Engineer: How does a helical binder grip a site where aromatic rings sit among serines and positive charges, mostly on loops? It has to cover greasy surfaces while giving the polar groups partners. The target is a bacterial NlpC/P60 domain-containing protein.

Target sequence: MKRSYLFFTLLIFLSSCISQKKISKANRVNSVIGNARTYIGTPYKWGGNDKRGIDCSGLLVRSFESVGMKLPRTTSLQIDLGKKVSLKKSKEGDLVFFAFGKSKRKVTHVGLVSNRKNNSDIKFIHASSSKGVIETQLIRDYYLNRIRKIKRVF

Starting minibinder, 93 residues: MTKEELEEILNEQFQSYMQSFFKTKAKGVREYVLKEIKNPEERYKFFYKFARKAFEKFLKKKKKEFKSEKEYEEFVKFMEKQYEKFIKGLAEQ

Structure prediction before any mutation:
């Protein structure tokens, strides 16, 4: 009886721990996205870090602060994080890297996948240099032709 | 391509150009001014004047990408606003 009780209590703890881990990850992803959404409408500012103005990689730094993850400050360092993911396998919370400049090979921009309903309806949040922080469709030729890498940090 | 998408592309090229200027040819100037001049209006006047020739070089290089003077003039008006916003953003850091 004491061994059986201890075995059942261990199974309950293990099951609860695994379930708590999954809930915690989902909550952290939602917190990052929620924090990013509080910046919608913030104007673009190179080197900016707050609601008065923010740049693309700064938005990611601020978004991940809510879950205690310190991202490096620049896009060129952020692209080295996590594991590579294809667009078809992308999920909410993934980082999307773009080449918006003249060079098709030079990554210049980053955004956060914020909502994925299906392969035709994927939204992301980014600090647009012309529009400030917006949430918009990733599945547009403009963005699709400029994606260079997608990274999962969770 | 929509007008909004073209403006996004041109503004991204402008941002890349101006940021590169402050990271290379004008390395250290941003950090020095932010340290030594505390008044944002004085910073704005300094940065506006300091970066003006680099900005005008960008505009000149872009001229051949426009088929008409009207389109180029509209581009210049758009970029002048982006330049002012960029300089203001530097001054307020």
């Amino acid at each position: 009886m004491k061994r059986s009780y201890l075995f059942f209590t261990l199974l309950i703890f293990l099951s609860s721990c695994i379930s708590q881990k999954k809930i915690s990850k989902a909550n952290r992803v939602n917190s990052v996205i929620g924090n990013a959404r509080t910046y919608i409408g913030t104007p673009y500012k190179w080197g900016g870090n707050d609601k008065r103005g923010i740049d693309c990689s700064g938005l990611l730094v601020r978004s991940f602060e809510s879950v205690g993850m310190k991202l490096p400050r620049t896009t060129s360092l952020q692209i080295d994080l996590g594991k590579k993911v294809s667009l078809k396998k992308s999920k909410e919370g993934d980082l999307v890297f773009f080449a918006f400049g003249k060079s098709k090979r030079k990554v210049t921009h980053v955004g956060l996948v914020s909502n994925r309903k299906n392969n035709s309806d994927i939204k992301f949040i980014h600090a647009s240099s012309s529009k400030g922080v917006i949430e918009t469709q990733l599945i547009r030729d403009y963005y699709l032709n400029r994606i260079r890498k997608i990274k999962r940090v969770f | 391509m929509t007008k909004e998408e073209l403006e996004e592309i041109l503004n991204e090229q402008f941002q890349s150009y101006m940021q590169s200027f402050f990271k290379t040819k004008a390395k250290g100037v941003r950090e020095y001014v932010l340290k030594e001049i505390k008044n944002p209006e004085e910073r704005y006047k300094f940065f506006y004047k300091f970066a003006r020739k680099a900005f005008e070089k960008f505009l000149k290089k872009k001229k051949k990408e426009f088929k008409s003077e009207k389109e180029y003039e509209e581009f210049v008006k758009f970029m002048e606003k982006q330049y002012e916003k960029f300089i203001k953003g530097l001054a307020e850091q």

Analyst: The binder lays helix 1 across the target's Tyr142, Phe100 and Ser129, and helices 1, 2 and 4 meet around the target's Trp46. All structures and binding outcomes here are computed, not measured.

Engineer: The binder's last residue, Gln93, hydrogen-bonds to the backbone of target Trp46. Does Q93R improve binding?

Analyst: Yes, predicted binding goes up, and this variant becomes the baseline, the best design so far. Arg93 makes a backbone hydrogen bond with target Lys45 instead, so the gain may owe little to its charge.

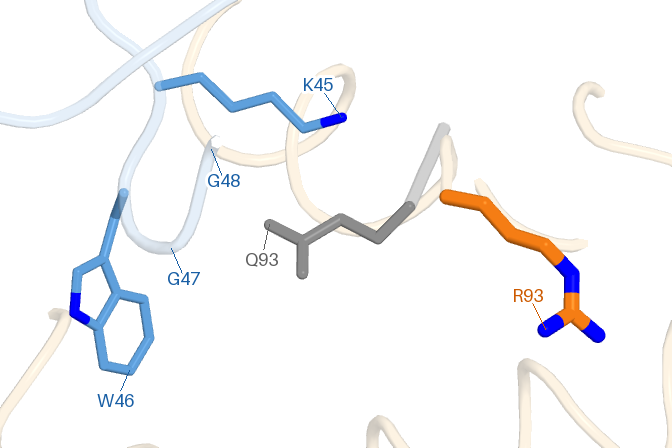
Q93R near target Lys45 and Trp46, with the old side chain gray, the new one orange and target residues blue. Throughout, dashed lines are the polar contacts of just the one model drawn; only those that persist from model to model count as bonds in the text.

Engineer: Glu12 in helix 1 rests on target Phe100 and hydrogen-bonds to target Ser129, while Gly89 in helix 4 grazes target Lys45. Will E12I with G89D engage the target more strongly?

Analyst: No, far less strongly in the prediction, and no reliable pose emerges. Isoleucine cannot form glutamate's side-chain hydrogen bond, a plausible cause, but either swap could be responsible.

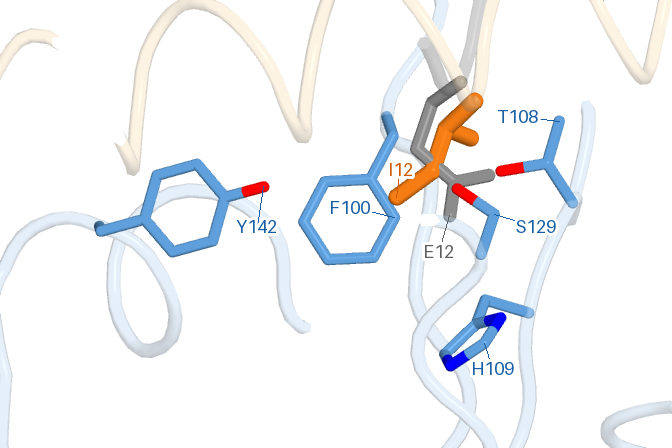
E12I with target Phe100, His109 and Ser129.

Engineer: Glu8 in helix 1 lies against target Tyr142. Would you keep E8A or drop it?

Analyst: Drop it; predicted binding suffers badly, and the binder's placement becomes uncertain. Alanine is probably too short to cover the ring, and it also removes a negative charge near a basic site.

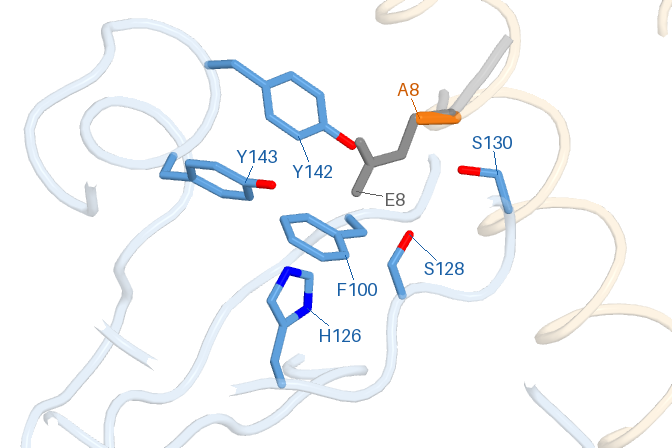
E8A with target Ser130, Tyr142 and Tyr143.

Engineer: Next door, binder Ile9 also leans on target Tyr142. What is the net effect of I9M?

Analyst: A net gain in predicted binding, so it joins the baseline. Met9 keeps that packing and adds a backbone hydrogen bond with the tyrosine. Removing the branch next to the backbone may let the helix settle closer.

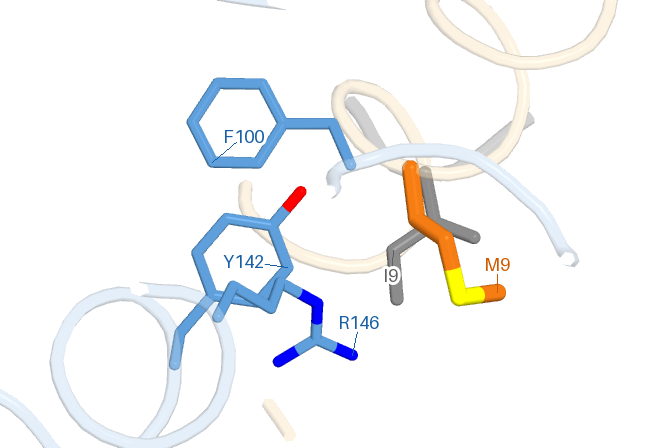
I9M with target Phe100, Tyr142 and Arg146.

Engineer: Met9 now holds those contacts, and Asn11 on the same helix touches target Ser129, hydrogen-bonding to its side chain and backbone. Describe how M9L with N11T binds.

Analyst: It is predicted to bind more tightly than the baseline, and both swaps carry forward. Leu9 retains the tyrosine contacts and also reaches target Phe100. Thr11 gives up the hydrogen bonds and nestles against target Ser129 and Ser130, while binder Glu12 gains packing and hydrogen bonds with that Ser129. Bridging the rings and reseating the glutamate could both help, though neither swap is isolated.

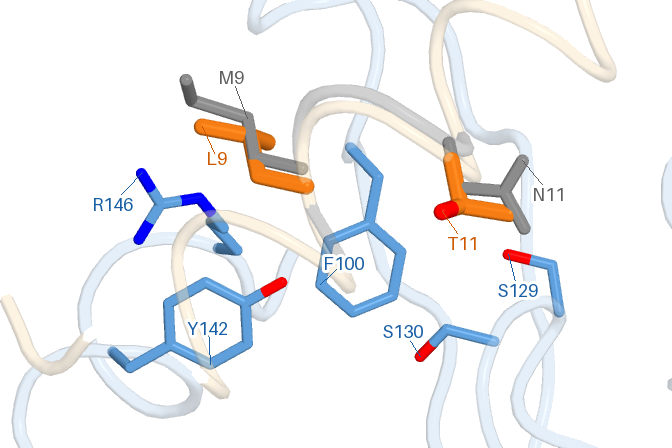
M9L and N11T with target Phe100, Ser129, Ser130 and Tyr142.

Engineer: Glu7 in helix 1 only brushes target Ser130. Does E7N make the binder bind better?

Analyst: No, it is predicted to bind worse. Asn7 is just as peripheral, but binder Glu12 loses a hydrogen bond to target His109. The effect may be indirect, perhaps because asparagine suits helices poorly.

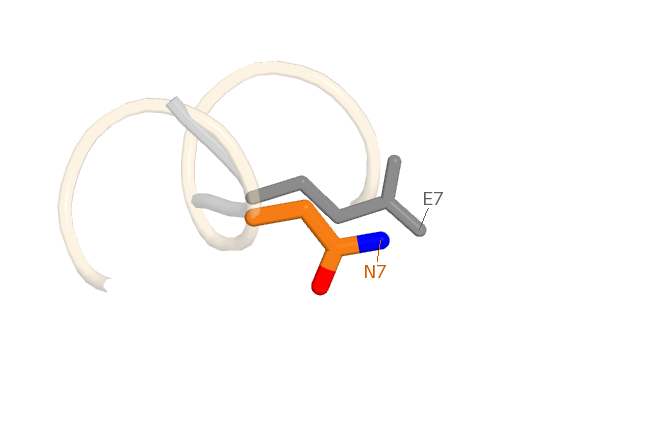
E7N, with no target residue close enough to draw.

Engineer: Further along helix 1, Gln13 skims the target's Phe100, Gly101 and Lys102, and Gln19 both touches and hydrogen-bonds to target Trp46. Will Q13S with Q19I engage more strongly?

Analyst: No, the modelled binding is much weaker. Ser13 has no lasting contact, and Ile19 touches the tryptophan without the hydrogen bond. Binder Leu9 and Glu12 lose contacts too, suggesting that the pair unsettles the helix.

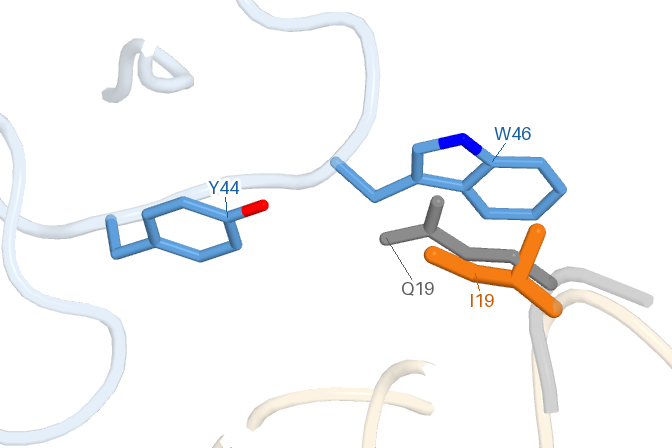
Q19I with target Tyr44 and Trp46.

Engineer: Glu5, early in helix 1, sits against the target's Arg140 and Tyr142 and forms a salt bridge with the arginine. Keep E5W or drop it?

Analyst: Drop it; computed binding falls sharply, with no trustworthy pose. Tryptophan cannot form the salt bridge, and its bulk may not fit.

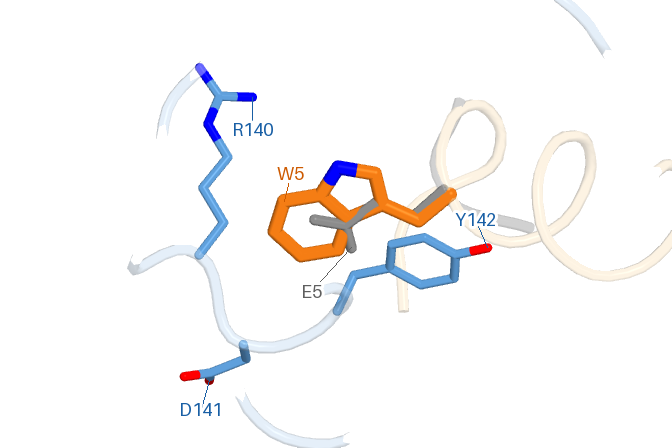
E5W with target Arg140, Asp141 and Tyr142.

Engineer: Binder Glu12 now rests on the target's Phe100 and Ser129, with hydrogen bonds to that serine and target His109. What is the net effect of E12R?

Analyst: A large net loss in predicted binding, leaving no dependable structure. Arginine is longer and positive, and donates hydrogen bonds where glutamate accepts them, so it probably cannot serve this network.

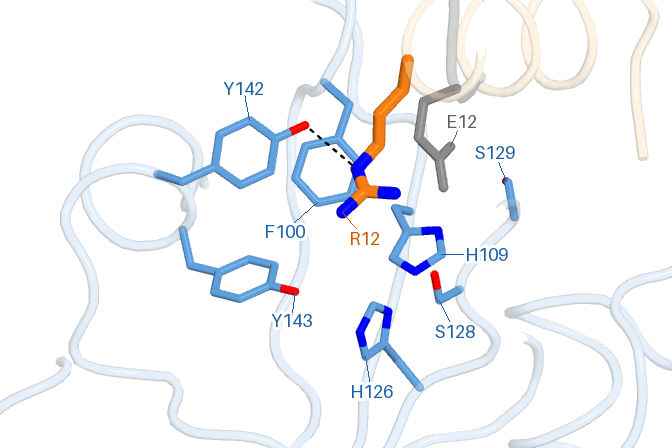
E12R with target Phe100, His109 and Ser129.

Engineer: Binder Leu9 spans the target's Phe100 and Tyr142, with a backbone hydrogen bond to the latter. Describe how L9V compares with the baseline.

Analyst: It is expected to bind far more weakly. Val9 retains only the tyrosine packing, and binder Glu12 loses its bond to the backbone of target Ser129. Valine branches next to the backbone like the original isoleucine, so reach and shape seem to matter beyond greasiness.

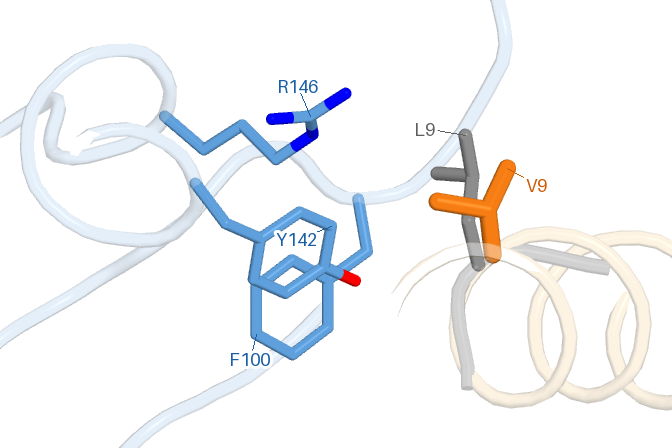
L9V with target Phe100, Tyr142 and Arg146.

Engineer: Binder Glu5 pairs with target Arg140, and binder Gln13 lightly touches the target's Phe100 loop. Does E5W with Q13W improve binding?

Analyst: No, predicted binding is far worse, and the pose is unresolved. E5W does that alone, so all we learn about Trp13 is that it offers no rescue.

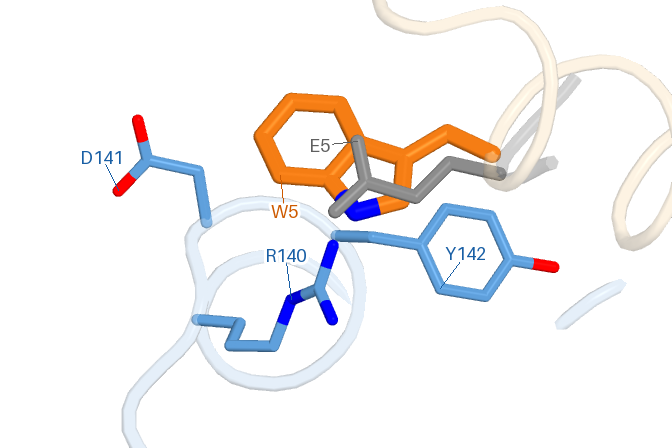
E5W in the paired variant, with target Arg140, Asp141 and Tyr142.

Engineer: Binder Glu7 grazes target Ser130, while binder Glu12 bonds to the target's His109 and Ser129. Will E7H with E12R engage more strongly?

Analyst: No, much less strongly by prediction, again without a credible pose. E12R is probably enough to explain it, leaving the histidine's effect unknown.

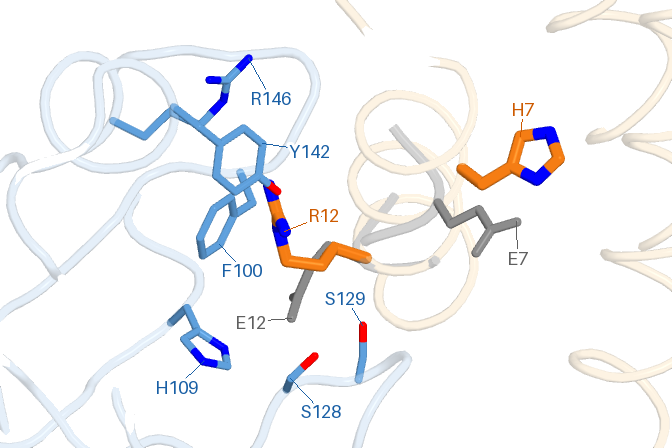
E12R and E7H laid onto the baseline's pose, with target Phe100, His109 and Ser129.

Engineer: Glu7 still has only that glancing contact, and Ser16 in helix 1 has no steady partner. Would you keep E7V with S16I?

Analyst: Keep it; predicted binding improves, making this the baseline. Val7 has no stable contact, but Ile16 covers the target's Phe100 and Thr108. Binder Glu8 gains a salt bridge with target Lys131, though binder Glu5 and Glu12 shed some contacts, including the bond to target His109. The new nonpolar packing is a likely contributor, but the swaps come together.

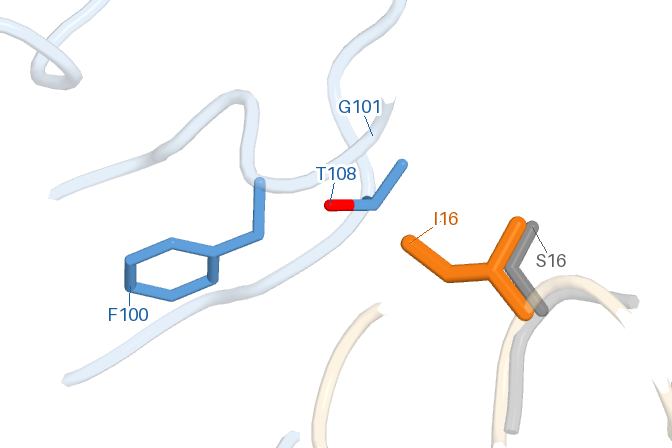
S16I with target Phe100, Gly101 and Thr108.

Engineer: With binder Ile16 on the target's Phe100 and Thr108, what is the net effect of I16N?

Analyst: A net loss in computed binding. Asn16 keeps the threonine contact but loses the ring, which supports the idea that a nonpolar side chain belongs here.

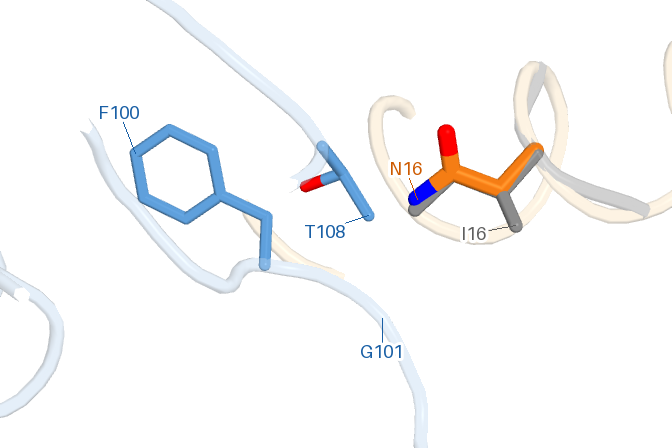
I16N with target Phe100, Gly101 and Thr108.

Engineer: Lys23 in helix 1 lies along target Trp46, and Lys61 in helix 3 has no regular contact. Describe how K23L with K61E binds.

Analyst: It is predicted to bind about as the baseline does, so neither swap is adopted. Leu23 still meets the tryptophan, perhaps doing what lysine's carbon chain does. Glu61 just reaches target Lys102, but binder Lys62 also comes near that positive charge, so small effects may cancel.

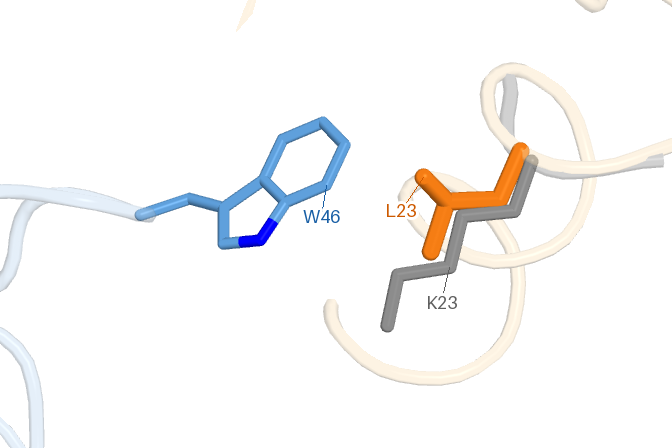
K23L with target Trp46.

Engineer: Phe86 in helix 4 also presses on target Trp46. Does F86Y bind better?

Analyst: No, predicted binding drops steeply. Tyr86 still touches the tryptophan, but binder Phe22 no longer does. Binder Ile16 leaves target Phe100, and binder Gln19 loses a hydrogen bond to target Tyr44. The added hydroxyl may crowd a snug nonpolar cluster and shift helix 1.

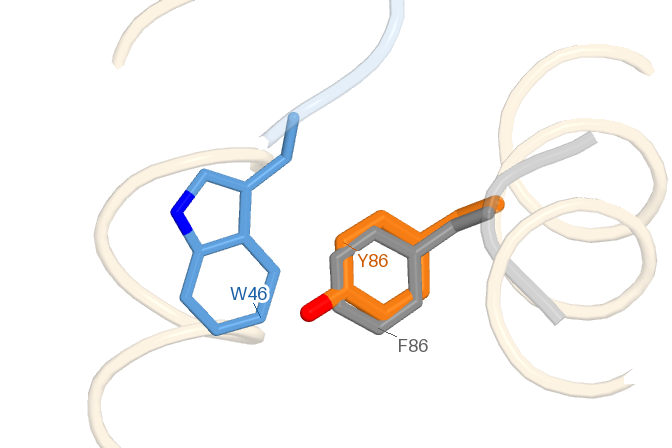
F86Y with target Trp46.

Engineer: Binder Glu8 pairs with target Lys131 and rests on target Tyr142, while binder Gln13 now hydrogen-bonds to the backbone of target Phe100. Will E8Y with Q13F engage more strongly?

Analyst: No, far less strongly in the model. Tyr8 lies against the lysine, and Phe13 against the target's Phe100 and Gly101, but both polar links vanish. Binder Met1 and Glu5 also leave target Tyr142, and binder Leu90 leaves target Trp46. The added rings apparently cannot repay those losses.

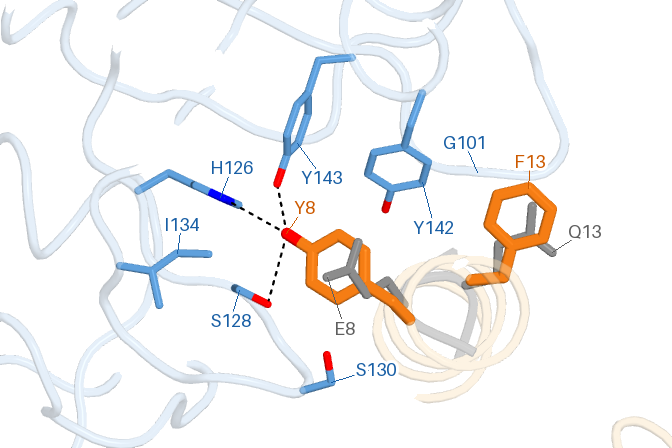
E8Y and Q13F with target Gly101, Ser130 and Tyr142.

Engineer: Which design comes out best overall?

Analyst: The one carrying E7V, I9L, N11T, S16I and Q93R. It is predicted to bind far better than the start, with a confidently modelled interface.

Final sequence: MTKEELVELLTEQFQIYMQSFFKTKAKGVREYVLKEIKNPEERYKFFYKFARKAFEKFLKKKKKEFKSEKEYEEFVKFMEKQYEKFIKGLAER

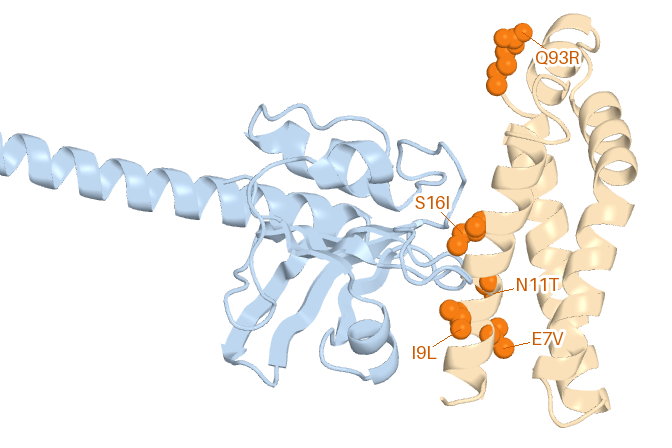
The final complex, with the target pale blue, the binder pale orange and side chains that differ from the start as orange spheres.

Engineer: So what does this target want from a binder?

Analyst: The predictions favor a helix that mixes acidic and nonpolar side chains. Binder Glu5 and Glu8 pair with the target's Arg140 and Lys131 while flanking its Tyr142, and binder Glu12 hydrogen-bonds to target Ser129, with Thr11 packed alongside. Leucine at binder position 9 bridges the target's Phe100 and Tyr142, and isoleucine at 16 extends the cover over that phenylalanine. Around target Trp46, they favor a hydrogen bond from binder Gln19 and nonpolar packing from binder Phe22, Phe86 and Leu90, while position 23 appears more tolerant.

They disfavor replacing those three glutamates, shortening position 9, putting asparagine at 7 or 16, or adding a hydroxyl at 86. Extra nonpolar surface looks most useful where it reaches a target ring without sacrificing a salt bridge or a well-placed hydrogen bond.